# A minibinder against the sporulation protein SpoOM

The surface that this binder covers on SpoOM, a sporulation protein from Bacillaceae, is built mainly from strands bearing aromatic, aliphatic and charged side chains. It also takes in proline-containing loops and the N-terminal helix. The binder has 90 residues and meets this surface with its own strands and loops. All structures and binding effects here are model predictions, and experiments might show something different.

Target sequence, possibly a single domain of the protein: MLLRKMMSKVGVGSAHVDLVLDKSLWRQGDRIQGTVHIYGGTVEQRIERLDMELVQKTIENGKELDDIVAVIPAAGAFSIKPNEKKEIPFSYTIPETLPPSRPGRSYRFITRLQIEDAVDTLDFDYVQILPKK

Starting binder: QKGYFVVIKKTIEGDDGKKYTVLLEYDSEDEPAEIGGVKYYPYPLSIFDEEGIVVAFDVIDIPSIELSEEQKEEVIKKAKKMLKEALEAQ

Predicted structure:
Amino acid sequence: MLLRKMMSKVGVGSAHVDLVLDKSLWRQGDRIQGTVHIYGGTVEQRIERLDMELVQKTIENGKELDDIVAVIPAAGAFSIKPNEKKEIPFSYTIPETLPPSRPGRSYRFITRLQIEDAVDTLDFDYVQILPKK
Amino acid sequence: QKGYFVVIKKTIEGDDGKKYTVLLEYDSEDEPAEIGGVKYYPYPLSIFDEEGIVVAFDVIDIPSIELSEEQKEEVIKKAKKMLKEALEAQ
């Protein structure tokens, strides 16, 4: 896990994000904790919004279904200078009713940095959810 | 090709004598990372018990989209190590 977070994203000249979670296995009811790292690109940019989505992927009969099960707003508008680094704490409490992971049901956070006059930049973070004890 | 693929699905035996399912997946929508000009593709690697409950999980970075049989065997070796560590931690 840490090795991937040390890699640079391919071809990114715009601001980008990296969600770093404390671990990748969590139980229903747990408070997921981590840090969102925001990196400036090659020029100053205005960030309109930073959100995370928890997406459930379900595979049934060879068909894939993605379902957004939570939206976690992390930041509103701000500006970021070239090569500037910012950090925002992240937490999300997993509902006790969210179905646990199984073969054919998995979860990921998609972190979206919405950039004024530019294409959004994304980061993917996989998690698996165990049943509560 | 675009989309989601099951790259490995295989049963392994743990030190407890029980059987576990190893699942290695690839999603082309997750962008590769780059170190020293080499692209590394993310592969979630999950191990499930007989009831389908995840007992170990990691995302491994592999510098290819199509894995050779040797690379698949290395993934299985890693999965066995992950399972051993997970069972010892219980």

At the outset, binder P44, F57 and V59 lie against target Y126, while binder F48 covers the loop at target R102 and P103. Binder D30 forms a salt bridge with target R4, and binder D27 pairs with target K57 and R108. Each trial alters the best design so far, called the template, and is judged against it.

## The loop at target P103 and the binder's fourth strand

Trial 1 makes the change G52E in a binder loop, where the glycine only grazes target S101, R102 and P103. Computed binding goes up, and the variant becomes the template. E52 rests against target P103. No salt bridge with target R102 appears, so the gain may come from giving the proline ring a side chain to lie against. Elsewhere, binder F57 loses contact with target L25.

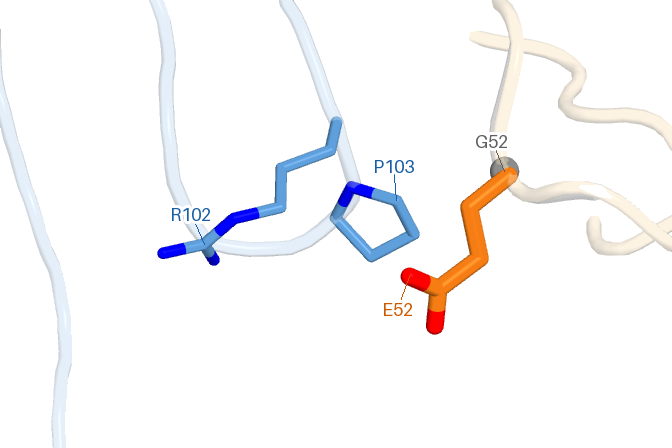
G52E beside target R102 and P103, with the old side chain in gray, the new one in orange and target residues in blue. In every panel, a dashed line is a polar contact in that particular model; some don't hold up in repeat predictions, and the text doesn't count them.

Trial 2 introduces Y43H in the binder's fourth strand, at a tyrosine with no lasting target contact. The change is predicted to be advantageous and is carried forward. The histidine makes no lasting contact either, so the contacts do not explain the gain.

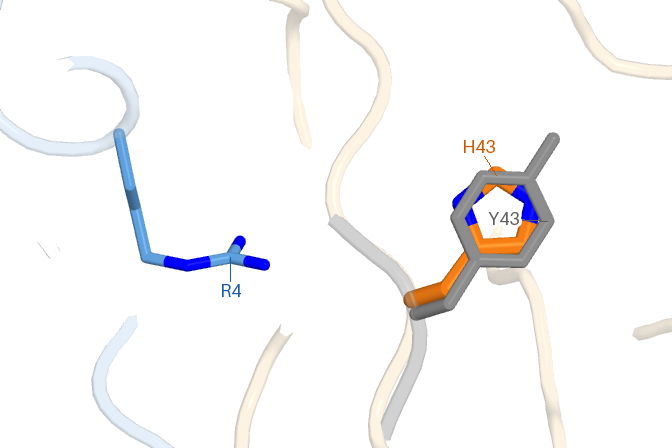
Y43H, shown with target R4.

## The target's N-terminal helix and the nearby strands

Trial 3 combines L23Y, P42W and I53R. In the template, strand residue L23 brushes target P103, strand residue P42 lies against target R4, and loop residue I53 meets target P131. By the model, this design is far less likely to bind, and the template stays.

Y23 now packs against target P103, R53 still meets P131, and W42 spreads over target R4 through M7. Binder D30 gains a salt bridge to target R108 but leaves F124. The bulky tryptophan may disturb the fit against the helix, though no single change can be blamed. A broader contact is not necessarily a better one.

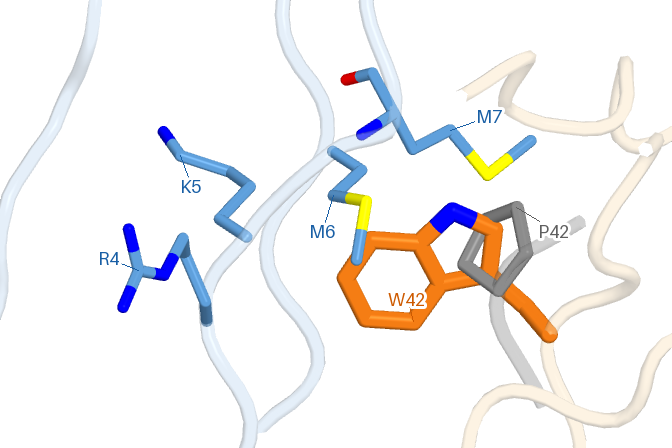
P42W with target R4, K5, M6 and M7.

Trial 4 tests D61M in the binder's fifth strand. The aspartate touches target L3 and R4, forming a salt bridge with the arginine and a hydrogen bond to its backbone. Computed binding goes down, so D61 stays. Methionine still touches both residues but makes neither polar interaction, which suggests that nonpolar contact alone is a poor substitute beside this arginine.

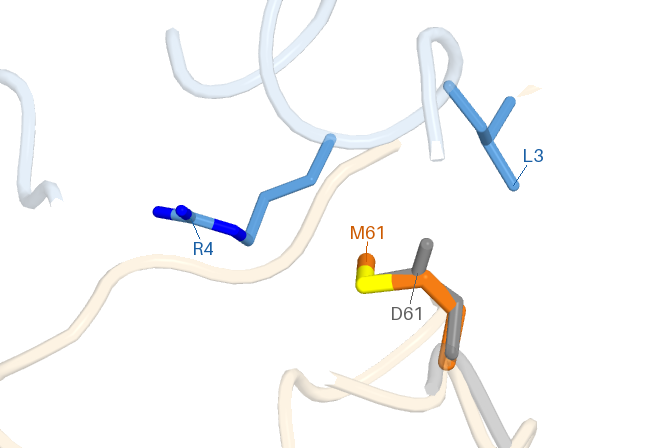
D61M with target L3 and R4.

Trial 5 makes the loop changes G3Y, D30I and I53M. Binder G3 skims target E64, and I53 sits against target P131. Binder D30 pairs with target R4, lies against F124 and Y126, and hydrogen-bonds to that tyrosine. The combination is predicted to be very damaging and is dropped.

I30 keeps the aromatic contacts but loses the salt bridge and hydrogen bond. Y3 finds no stable partner, while M53 stays on target P131. Nearby, binder K2 pairs with target E64 and D66 but approaches the like-charged K57. Binder Y4 also leaves target K57, and binder D27 leaves target R108. Losing the carboxylate at position 30 is a plausible cause, but it is not isolated here.

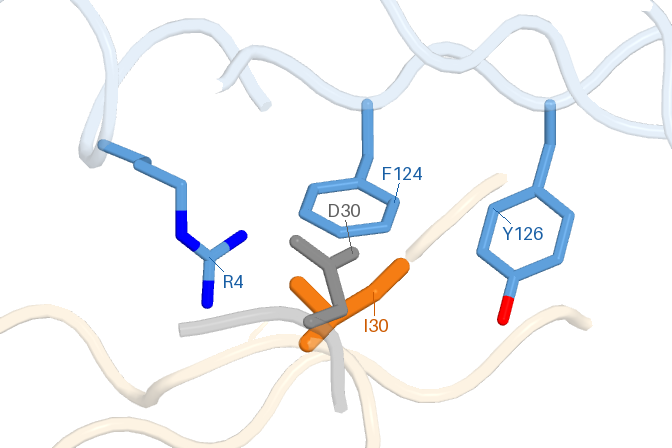
D30I with target R4, F124 and Y126.

## The binder's rim and the charged patch around target E64

Trial 6 places P63N in a binder loop, where the proline has no regular contact with the target. The model rates the variant less likely to bind, and the proline is retained. Asparagine does not engage the target either. Proline restricts the backbone, so a looser loop is one possible reason.

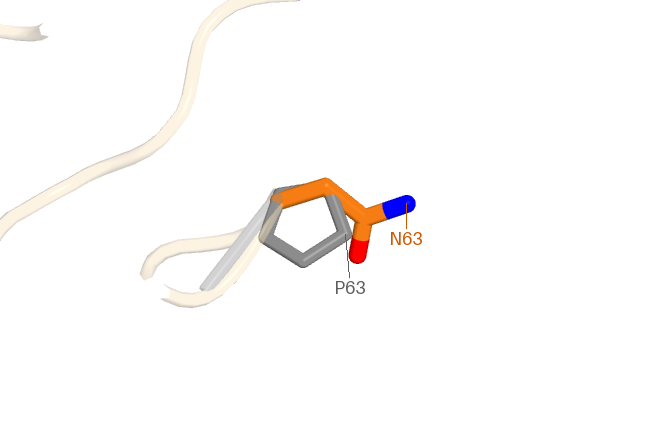
P63N, with no target residue near enough to draw.

Trial 7 brings together Y4N, E29H and Y40L. In the binder's first strand, Y4 lies against target K57, I59 and E64, with a backbone hydrogen bond to E64. Binder loop residue E29 sits near the like-charged target D66, and Y40, in the fourth strand, touches target L3. Computed binding falls steeply, and none of the changes is kept.

N4 retains only the backbone hydrogen bond, L40 loses target L3, and H29 just reaches target F124. The lost tyrosine packing probably outweighs any relief of charge repulsion, although the effects cannot be separated.

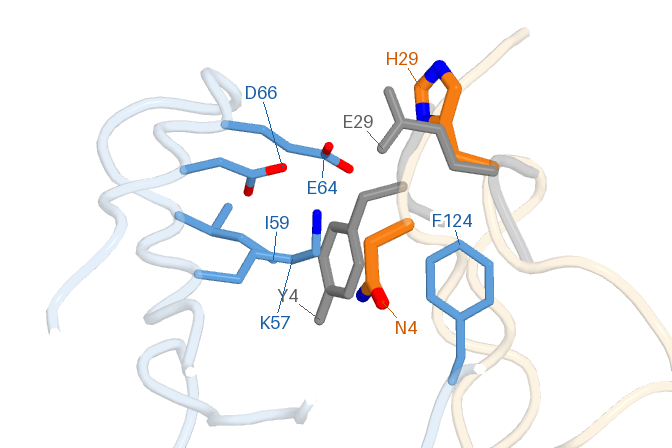
Y4N and E29H with target K57, I59, E64, D66 and F124.

Trial 8 tries I65E, at a binder loop position with no persistent target contact. The change is predicted to be tolerated, with no clear gain, so the template keeps I65. The glutamate also has no target partner, which may explain why the added charge matters little. Binder E29 is no longer close to target D66, without evident benefit.

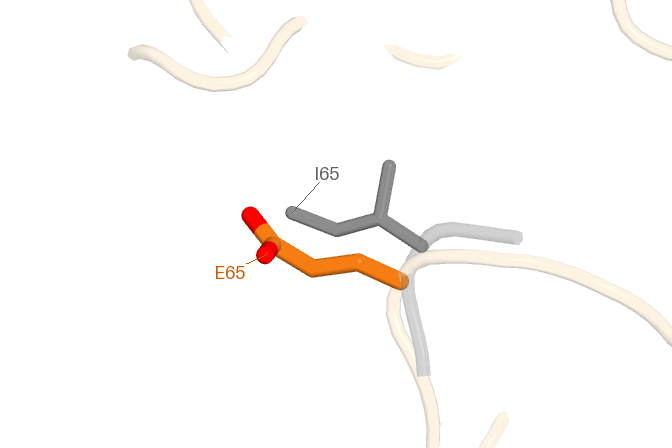
I65E, with no target residue within drawing range.

## The central strands and the surface around target Q128

Trial 9 makes I60Y in the binder's fifth strand, where the isoleucine has no steady partner on the target. The variant is much less likely to bind, by the model, and is set aside. Tyrosine gains no stable contact, but the binder shifts on the target and its D30 loses target F124. Side chains alternate faces along a strand, and binder V59 and D61 face the target. Position 60 may therefore support the binder's own fold, where a larger ring could be disruptive.

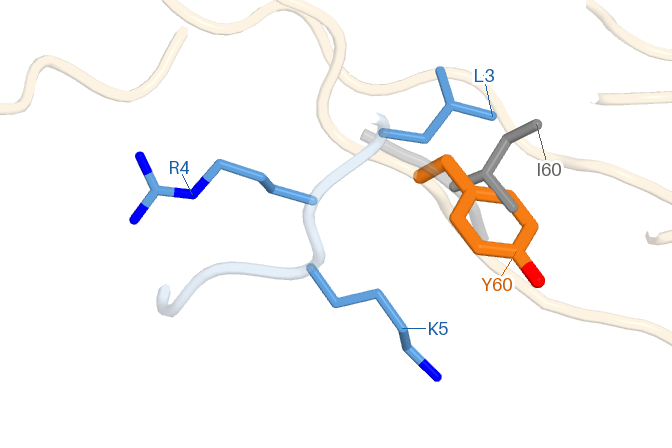
I60Y with target L3, R4 and K5.

Trial 10 combines I35Y, E52G and V54I. In the binder's third strand, I35 lightly touches target L3. Loop residue E52 rests on target P103, and nearby V54 fits against target L25, Q128 and L130. The set is predicted to be strongly damaging, leaving the template unchanged.

Y35 has no stable contact, G52 again only grazes the target loop, and I54 loses target L25. Binder S46 loses its hydrogen bond to target Q128, and binder D30 trades target F124 for a salt bridge with R108. Reversing the gain of trial 1 probably contributes, and the larger side chains at 35 and 54 may add to the cost.

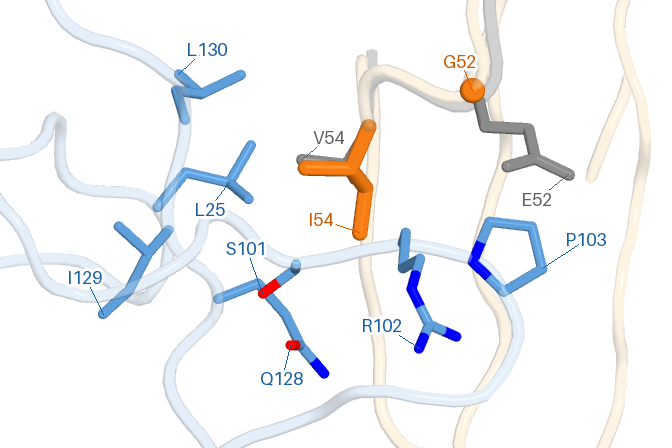
V54I and E52G with target residues including L25, P103, Q128 and L130.

Trial 11 puts F48K into the binder's fourth strand, where the phenylalanine covers target R102 and P103. Computed binding drops sharply, and F48 stays. The model cannot place this variant on the target reliably, so no new contacts can be described. A likely reason is that an aromatic ring suits proline and the flat end of arginine, whereas lysine removes that surface and brings positive charge toward the arginine.

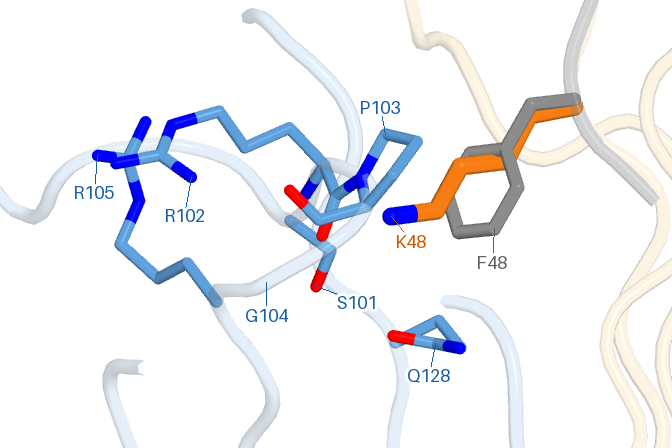
F48K laid onto the template's pose, with target S101 through R105 and Q128.

## The binder's acidic loop and the surface around target F124

Trial 12 makes E29Q, neutralizing the binder loop glutamate that lies near target D66. Computed binding is about level, and the template keeps E29. Glutamine removes the like-charge pairing and settles against target F124, suggesting that this repulsion costs little.

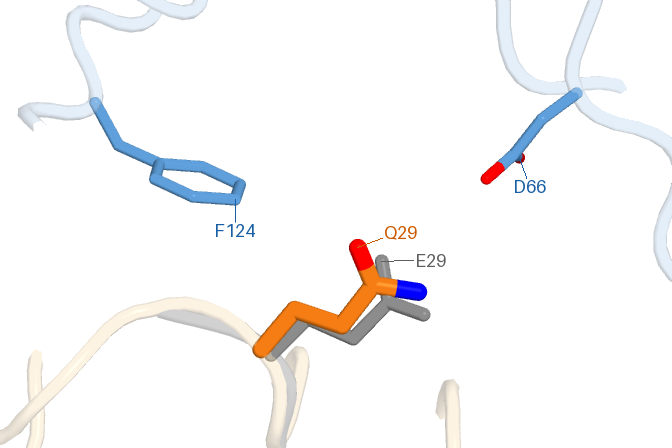
E29Q with target D66 and F124.

Trial 13 joins D15E in a binder loop, I47V in the fourth strand and E73K in the binder's helix. None of the original residues holds a contact with the target. By the model, the design is more likely to bind, and it becomes the template with all three changes.

The new side chains also lack lasting target contacts, but binder E29 now forms a salt bridge with target K57 and lies against F124. An indirect adjustment of the interface may account for the gain, which cannot be credited to any one change.

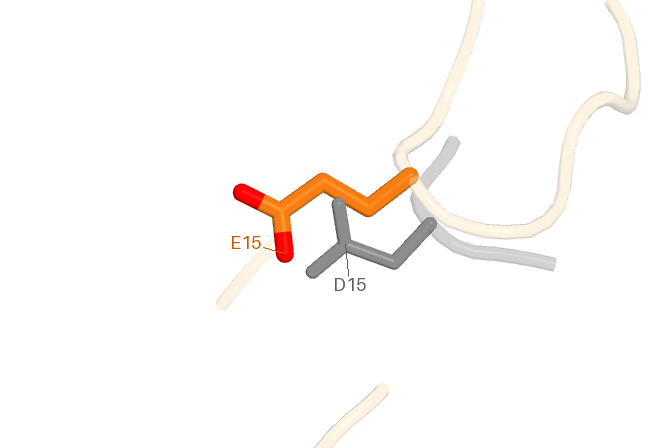
D15E, with no target residue close enough to show.

Trial 14 tests L23H, D30E and F57H. Binder L23 rests on target P103, and D30 engages target R4, F124 and Y126 as before. In the fifth strand, F57 spans target S24, L25, Y126 and Q128. The predicted damage is large, and the changes are discarded.

H23 still meets target P103, but H57 keeps only L25 and Q128. E30 retains target F124 and the hydrogen bond to Y126, yet loses its packing on that tyrosine and its salt bridge with R4. Binder E29 switches from target K57 to R108, and binder I35 and Y40 both leave target L3. Poorer coverage of target Y126 and the helix may be responsible, with each change's share unknown.

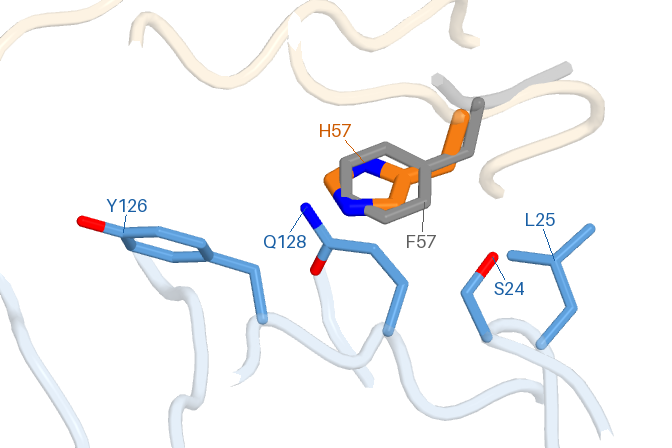
F57H with target S24, L25, Y126 and Q128.

## The edges at target P131 and M7

Trial 15 makes I53V, shortening the binder loop side chain that touches target P131. The design is about as likely to bind, by the model, so I53 remains. Valine keeps the contact, as arginine and methionine do in the earlier combinations. This suggests a permissive contact, although only valine is tested alone.

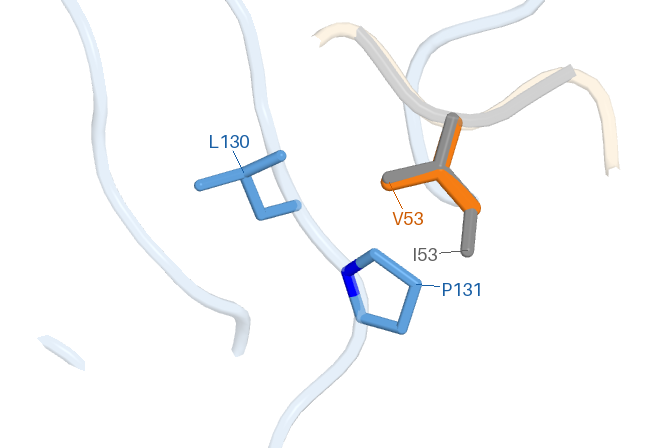
I53V with target L130 and P131.

Trial 16 introduces E34I in the binder's third strand, where the glutamate makes only glancing contact with target M7. Computed binding goes far down, and E34 is retained. Isoleucine brushes target M7 and S8, while binder I35 loses target L3. Farther away, binder Y4 loses a hydrogen bond to target S106, and binder E29 loses its salt bridge with target K57. The local contacts explain little, so the harm may be indirect.

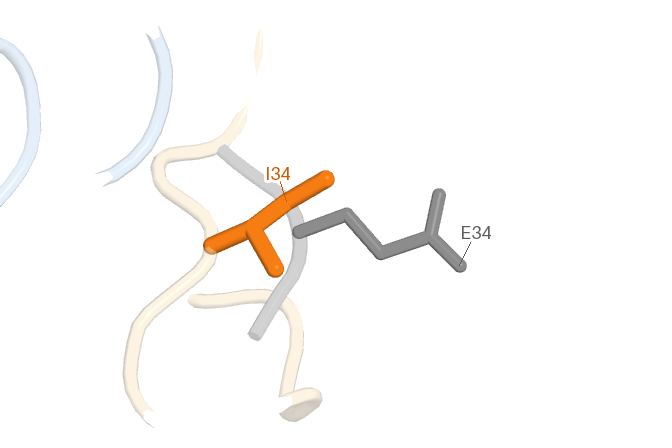
E34I, with no target residue near enough to be drawn.

## The interface as a whole

The best design is the template from trial 13, carrying D15E, Y43H, I47V, G52E and E73K. By the model, it is far more likely to bind than the starting design, and its interface is predicted with confidence.

Final binder: QKGYFVVIKKTIEGEDGKKYTVLLEYDSEDEPAEIGGVKYYPHPLSVFDEEEIVVAFDVIDIPSIELSEEQKKEVIKKAKKMLKEALEAQ

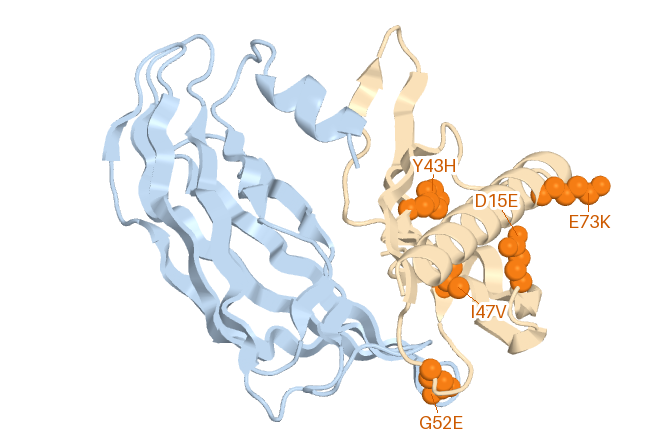
The final complex, with the target in pale blue, the binder in pale orange and side chains that differ from the start as orange spheres.

The predictions favor aromatic and compact nonpolar side chains across the middle of this surface. Binder F48 covers target R102 and P103, with E52 preferred over glycine beside the proline. Binder P44, V54, F57 and V59 cover the patch formed by target L25, Y126, Q128 and L130, where binder S46 adds a hydrogen bond to Q128. At the flanks, binder Y4 lies against target K57 and E64, and binder I35 and Y40 meet target L3. Of these positions, only 48 and 52 are tested singly.

Acidic side chains appear favored opposite the target's basic residues: binder D27 with R108, E29 with K57, and D30 with R4, although glutamine is tolerated at 29 in an earlier template. Both replacements of D30 lose its salt bridge, even the longer acid. Aspartate is also preferred over methionine at binder position 61, though its pairing with target R4 is absent from the final model.

The predictions argue against lysine at binder position 48 and, less directly, against shrinking the other interface aromatics or adding bulk beside the target helix. They also favor keeping binder E34, I60 and P63, along with the new H43, since residues with little or no target contact can still change computed binding.